The target was a bacterial polysaccharide biosynthesis protein, or possibly one domain of it: MLQGSTILVTGGTGSFGNTFVPMTLEKYNPKKIIIFSPDEMKQWEMAKKFKDDKRVRFFIGDVRDKERLYRALDGVDYVVHAAATKIVPTAEYNPFECIKTNINGAMNLIDACIDKKVKGVVALSTDK

The starting binder was a nanobody of 125 residues: QVQLQESGGGLVQAGGSLRLSCTTSGFTSSIYLVSWFRQAPGEEREFVGAITRRGGYTDYADSVKGRFTISRDNAKNTFYLQMNSLKTEDTAVYYCAAKLDDGYYSLFPEFLDYWGQGTQVTVSS

Folding the sequences together gives this model.
Amino acid sequence: MLQGSTILVTGGTGSFGNTFVPMTLEKYNPKKIIIFSPDEMKQWEMAKKFKDDKRVRFFIGDVRDKERLYRALDGVDYVVHAAATKIVPTAEYNPFECIKTNINGAMNLIDACIDKKVKGVVALSTDK
Amino acid sequence: QVQLQESGGGLVQAGGSLRLSCTTSGFTSSIYLVSWFRQAPGEEREFVGAITRRGGYTDYADSVKGRFTISRDNAKNTFYLQMNSLKTEDTAVYYCAAKLDDGYYSLFPEFLDYWGQGTQVTVSS
């Protein structure tokens, strides 16, 4: 199923992504894994780890940016959604904005996956 | 179109220093990173180092780490390779190459979008 496929991982520079990506490369030999996340520094550090693996690609983007998602999802077979707004001081002071951000990101991803005919989506709900 | 042109190459004695420049023109704001490569006669191109345009994050090959420093001047659209403590094995044609921010990137040479023509660095003993 995943062998020879193109997989996009949102939030892929986090702890899940840093475990999931190398394990998936080894176990399933996908055609391509795209790390979709907003943080240039974290992507750079991850890119240095995988600079010898042509199957790993990076895309700087935020799930809140629907147009960016549309560009990233072109030709993607499967999506692993691991991006979420962490509990931060801002979330403590404005809980409705934190909820809207998480929901808006998921809604954008669902819309883009349907429109780009993504075959499957797995969403993770881990805060750690 | 984006163009890259290296300059600053030449002959230098071992232990010396040299600074290469990679001047970019065209749609330079679209550049995500610049990489330096070198190629000695009869050898494959070797990664030297890279720098991201916005954040200035760097990576270096082990063979040059601690001796070479990459920097950029975004106002001048120029990227620099400062080479210190030069050795004869540093003799090569040095190239800069750029990856555009078109969504995707990786550090493999075949994914770099534009290449300069190269500048010769010769380190004599």

Residues are numbered sequentially along each chain, not by an antibody scheme. The target site comprised a helix bearing E40, M41, Q43, W44, A47 and K48, a charged loop from K51 to K54, strand residues I34 and V56 to I60, and another helix bearing R68, R71 and A72. The binder's CDR1 touched E40 and I60, CDR2 gathered around W44, and CDR3 spanned both helices, the strands and the loop.

All structures and binding effects described here were predicted by computation, and none was measured. Each round mutated the best design so far, called the incumbent.

## Round 1: T58->L

In CDR2, T58 made a backbone hydrogen bond to target W44. With leucine there, the design scored far below the incumbent and could not be placed reliably on the target. Leucine has the same backbone groups, so that bond alone did not explain the result.

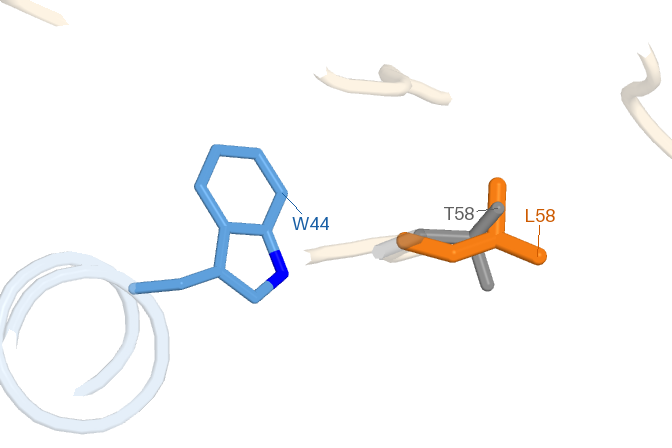
T58->L laid onto the incumbent's pose near target W44, with the old side chain gray, the new one orange and target residues blue. Each close-up shows one of several predicted models, with close polar atoms joined by dashes; only those that persist from model to model count as bonds in the text.

## Round 2: Y105->V

Y105 in CDR3 hydrogen-bonded to target Q43, packed against F58 and paired with the F58 backbone. Valine left the score about level and was not adopted. It kept both F58 interactions and packed against W44 and I60, while binder G103 gained a backbone bond to I60. These gains may have offset the loss of hydrogen bonds to Q43 and, from CDR2, to E40.

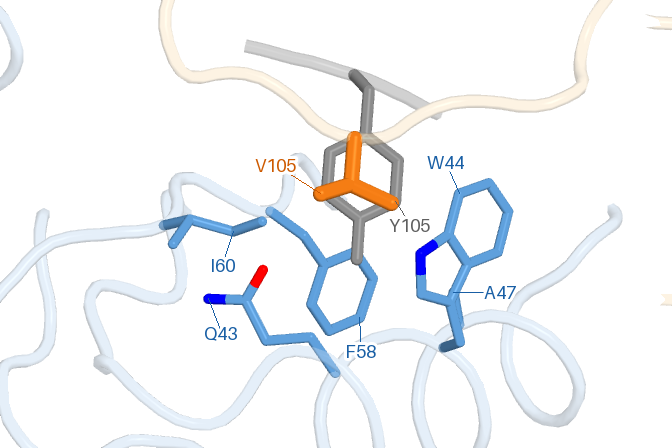
Y105->V among target Q43, W44, A47, F58 and I60.

## Round 3: G103->F/Y105->W

Binder G103 only grazed target F58 and F59, while Y105 engaged Q43 and F58. The modelled interface improved, and the double mutant became the incumbent.

F103 lay against target F59, R68 and R71. W105 preserved the tyrosine's interactions and added packing against Q43, W44 and A47. Elsewhere, binder Y32 replaced T52 and G55 as the hydrogen-bond partner of target E40, and binder D101 lost its salt bridge to R68. The new rings probably buried more nonpolar surface, although neither mutation could be credited separately.

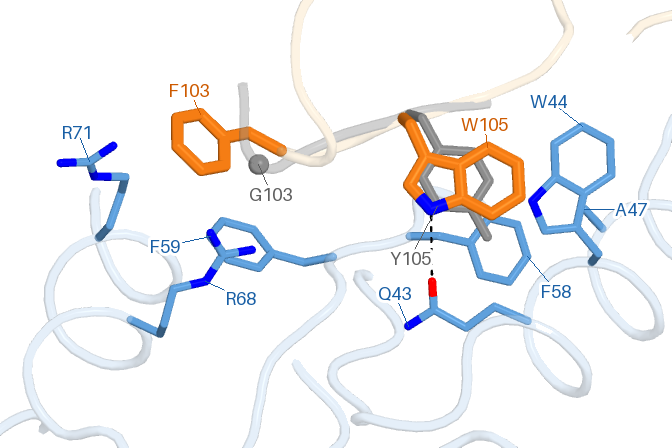
G103->F/Y105->W with target Q43, W44, A47, F58, F59, R68 and R71.

## Round 4: T58->S/L107->D

Binder T58 now only brushed target W44 and K48, and L107 in CDR3 rested on W44. The pair was far inferior by the score and yielded no dependable pose. Burying a carboxylate beside an indole ring may have been costly, but the serine could also have contributed.

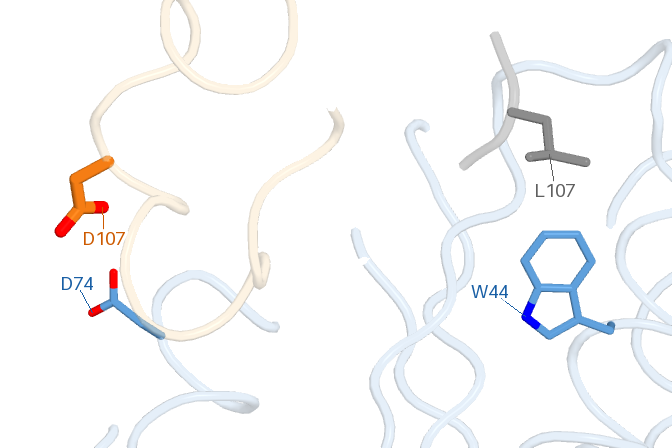
L107->D laid onto the incumbent's pose, with target W44 and D74.

## Round 5: D102->K

D102 in CDR3 packed against target I60 and formed a salt bridge with R68. Reversing its charge made little difference to the score, so aspartate stayed. Lysine retained the I60 contact without the bridge, while binder D62 and K65 approached target K51, one attracting it and the other repelling it. The R68 bridge appeared dispensable.

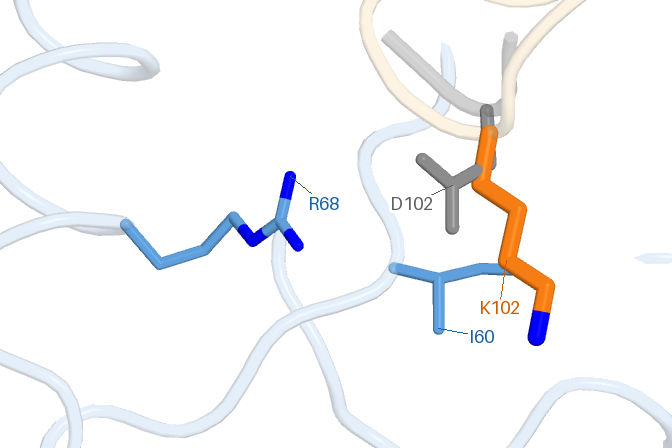
D102->K beside target I60 and R68.

## Round 6: T52->Y

In CDR2, T52 sat against target W44. The tyrosine variant scored below the incumbent. Its placement was too uncertain to assign contacts, but a large ring may have fitted poorly where a small side chain had met the helix.

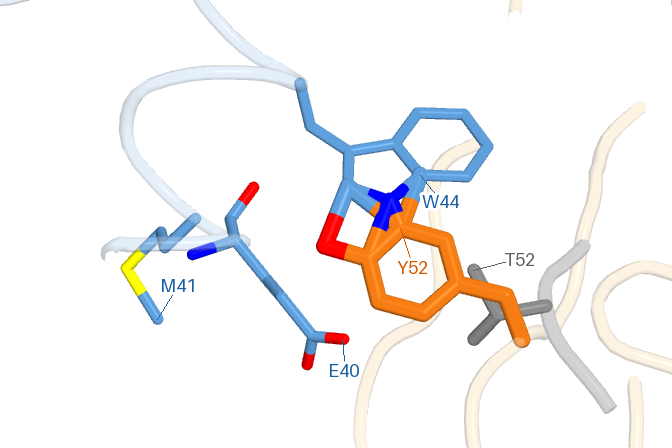
T52->Y near target E40, M41 and W44.

## Round 7: E110->D

E110 in CDR3 lay against target K54 and formed a salt bridge with it. Aspartate scored about the same and was set aside. The shorter side chain made no lasting target contact, while binder F47 and L107 picked up K51 and A47, respectively. Exposed salt bridges compete with water, which may explain why this one mattered little.

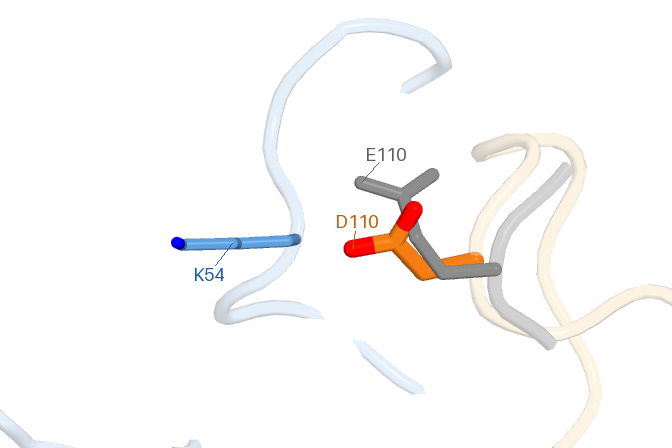
E110->D with target K54.

## Round 8: Y57->P

Y57 in CDR2 covered target E40, M41 and W44. The score was essentially unchanged with proline, and the incumbent stood. Proline touched the same residues, suggesting that a compact ring served here as well as an aromatic one.

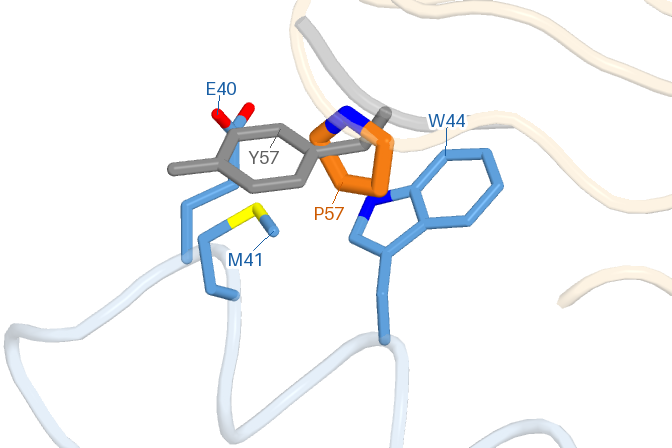
Y57->P against target E40, M41 and W44.

## Round 9: D102->W

Tryptophan replaced binder D102, the partner of target I60 and R68. The variant scored level with the incumbent and was not retained. W102 only skimmed F59 and R71, and neighboring F103 lost its packing against target F59 and R68. Binder T52 and G55 regained hydrogen bonds to E40, so gains in CDR2 may have balanced losses in CDR3.

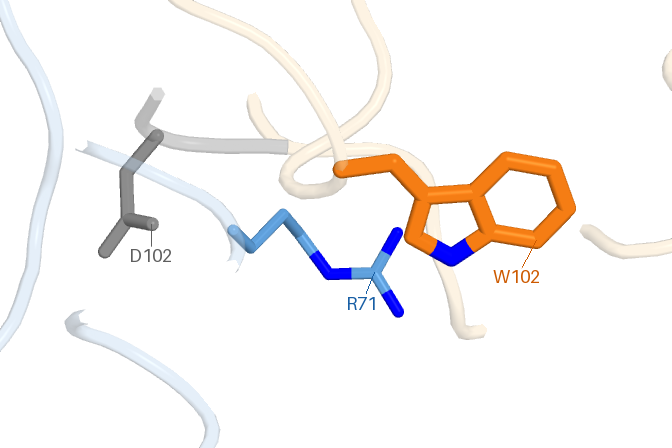
D102->W near target R71, with the incumbent laid onto the variant's pose.

## Round 10: W105->D/E110->W

Binder W105 contacted target Q43, W44, A47 and F58, while E110 paired with K54. The modelled interface deteriorated sharply, leaving no credible pose. Because losing the K54 bridge had been tolerated in round 7, the likelier cause was a charge in the largely nonpolar site of W105. Added bulk at 110 could not be excluded as a cause.

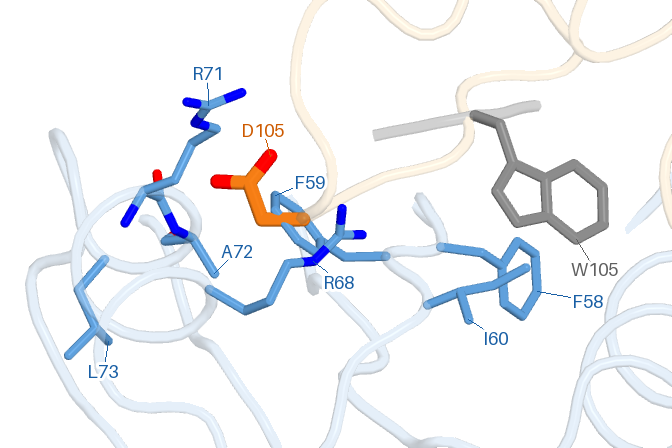
W105->D laid onto the incumbent's pose, with target F58, F59, I60, R68, R71, A72 and L73.

## Round 11: F103->V/W105->G

Binder F103 leaned on target F59, R68 and R71, and W105 lay between the W44 helix and F58. This variant fell far below the incumbent in score, and its position was unresolved. Removing both rings presumably cost much of the packing, and glycine may also have loosened CDR3.

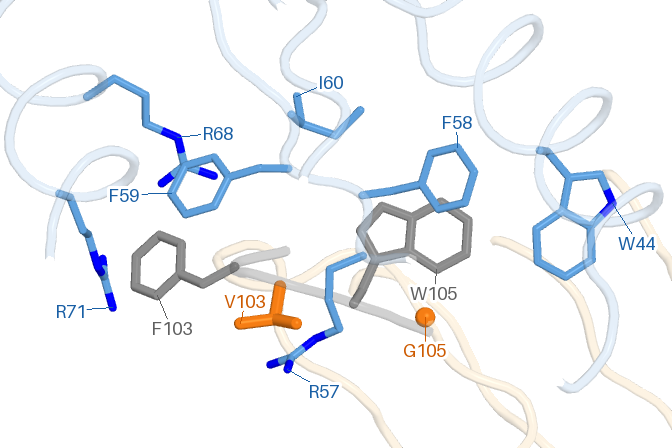
F103->V/W105->G with target W44, R57 to I60, R68 and R71.

## Round 12: W105->V

Binder W105, which touched target Q43, W44, A47 and F58, was now changed alone. Valine proved far inferior by the score, with no trustworthy pose. Yet it had matched tyrosine in round 2, when position 103 was glycine. The comparison was now with tryptophan, and a loop carrying F103 may also have been less able to settle around a small residue at 105.

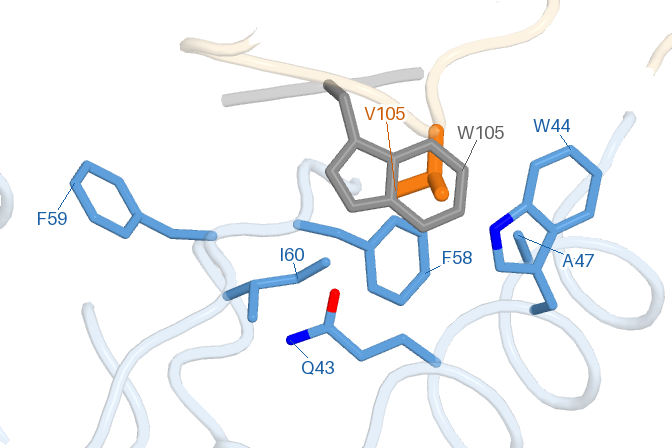
W105->V laid onto the incumbent's pose, with target Q43, W44, A47 and F58 to I60.

## Round 13: D102->L/F103->I

Binder D102 met target I60 and R68, and F103 met F59, R68 and R71. The aliphatic pair scored far below the incumbent, and no reliable contacts emerged. Position 102 had accepted both lysine and tryptophan, so suspicion fell on 103, where branched isoleucine might not reproduce a flat ring's packing. Neither mutation was tested alone.

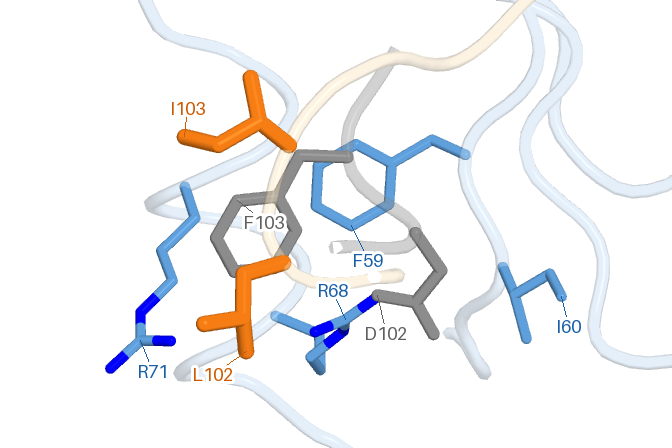
D102->L/F103->I beside target F59, I60, R68 and R71.

## Round 14: F108->Y

F108 in CDR3 lay along the target loop from K51 to K54. Tyrosine was superior by the score and was carried forward.

Y108 itself touched only D52 and K54, but other binder residues gained contacts. D59 formed a salt bridge with target K51, D102 paired with the I60 backbone, and L107 reached A47. The hydroxyl had no identified hydrogen-bond partner on the target. It may simply have suited this polar edge and let the binder seat more closely elsewhere.

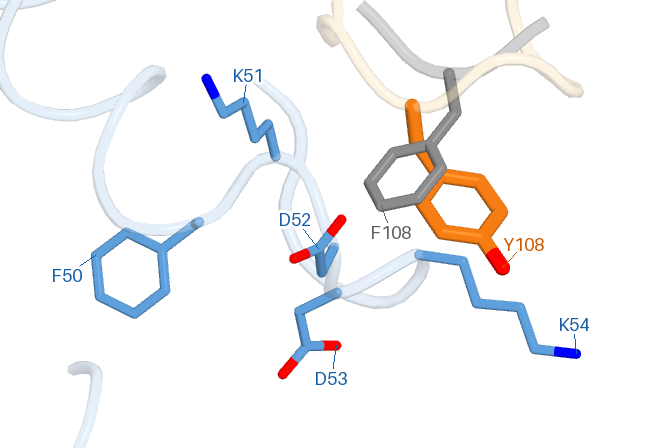
F108->Y along target F50, K51, D52, D53 and K54.

## Round 15: Y104->F/W105->F

Binder Y104 packed against target I34, F59 and A72 and hydrogen-bonded to the backbone of R71 and A72. W105 bonded to Q43, and both residues paired with the F58 backbone. With phenylalanines in their place, the modelled interface deteriorated severely and no clear pose remained. Aromatic character alone seemed insufficient, perhaps because both side chains lost their hydrogen-bond donors and the ring at 105 shrank.

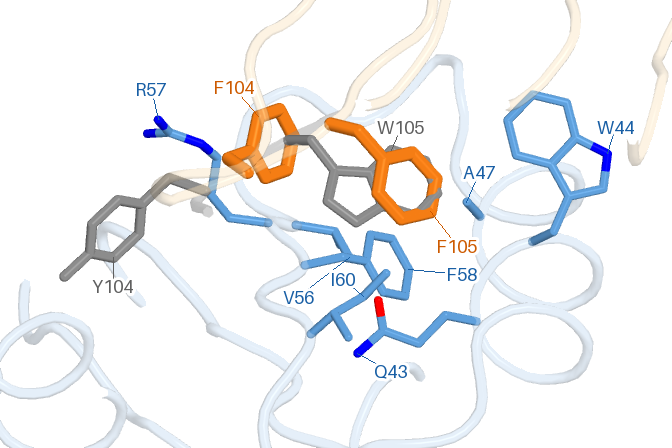
Y104->F/W105->F with target Q43, W44, A47, V56, R57, F58 and I60.

## Round 16: I51->W/L107->W

I51 in CDR2 had only marginal contact with target W44, whereas L107 nestled against W44, A47 and K51. The double tryptophan was far inferior by the score and could not be positioned with confidence. W107 may have crowded the target helix, or W51 may have disturbed the nanobody's own packing.

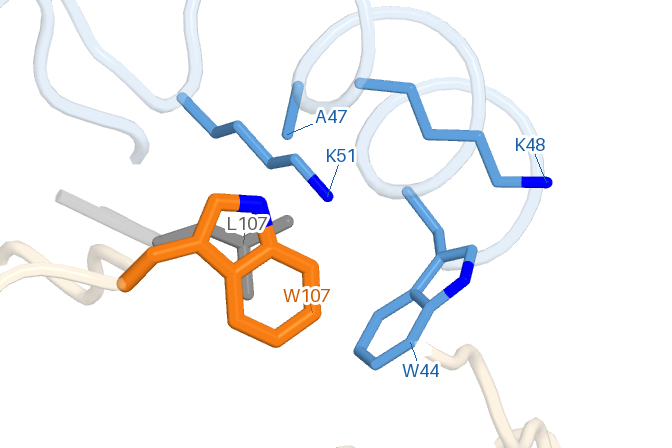
L107->W near target W44, A47, K48 and K51.

## Round 17: Y57->A/F111->V

Binder Y57 touched target E40, M41 and W44, and F111 in CDR3 touched K54 and R57. Trimming both left the score about where it was, and the incumbent was kept. A57 still reached W44 and V111 still reached target R57, against which binder Y104 now also packed. The extra reach of the original rings apparently contributed little.

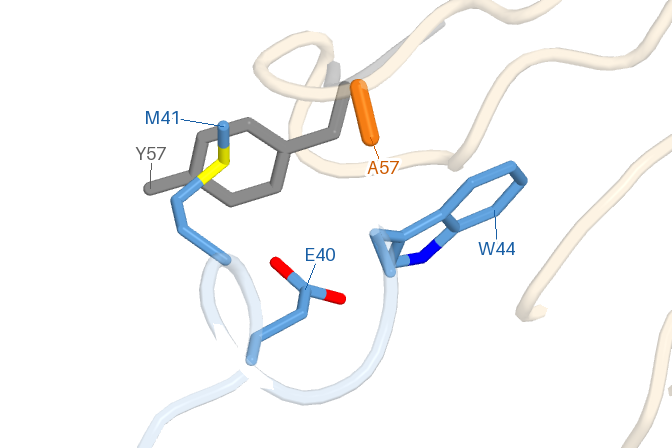
Y57->A with target E40, M41 and W44.

## Round 18: Y32->F

Y32 in CDR1 hydrogen-bonded to target E40 and packed against E40 and I60. The phenylalanine variant scored above the incumbent and replaced it.

F32 kept the packing without the hydrogen bond, while binder L33 and E110 ceased to pack against W44 and K54, respectively. In this model, target E40 hydrogen-bonded to binder T52 and G55 and formed a salt bridge with binder R54. Removing the hydroxyl may have freed the carboxylate for these CDR2 partners.

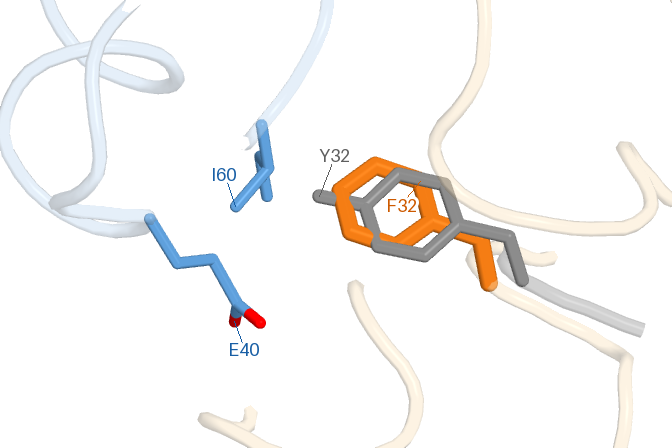
Y32->F beside target E40 and I60.

## The final design

The best design carried Y32->F/G103->F/Y105->W/F108->Y: QVQLQESGGGLVQAGGSLRLSCTTSGFTSSIFLVSWFRQAPGEEREFVGAITRRGGYTDYADSVKGRFTISRDNAKNTFYLQMNSLKTEDTAVYYCAAKLDDFYWSLYPEFLDYWGQGTQVTVSS

It scored far above the starting nanobody, and its interface was predicted with moderate confidence.

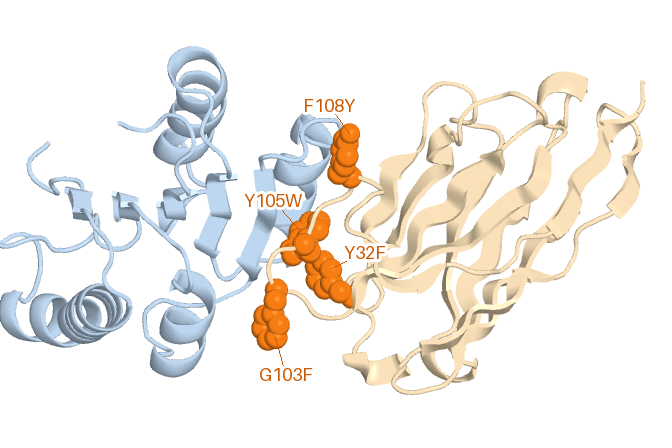
The final complex, with the target pale blue, the binder pale orange and the side chains that differ from the start as orange spheres.

## What the target favored

The predictions favored an aromatic run at binder positions 103 to 105, in a stretch of CDR3 whose backbone paired with target F58 and I60. Phenylalanine at 103 covered F59, R68 and R71, tyrosine at 104 bonded to the backbone of R71 and A72, and tryptophan at 105 packed between W44 and F58 while bonding to Q43.

Around this core, the best model kept leucine at 107 and threonines at 52 and 58 near target W44. Hydroxyl groups mattered in opposite directions: tyrosine was preferred at 108 beside the charged loop, and phenylalanine at 32 beside E40. Binder positions 57, 102, 110 and 111 were more forgiving, and the salt bridges from 102 and 110 appeared expendable.

The predictions disfavored larger residues at 52 and 58, and valine at 105 once F103 was present. On the less direct evidence of paired mutations, they also argued against aliphatic residues at 103, removing the donors at 104 and 105, negative charge at 105 or 107, and extra bulk at 107.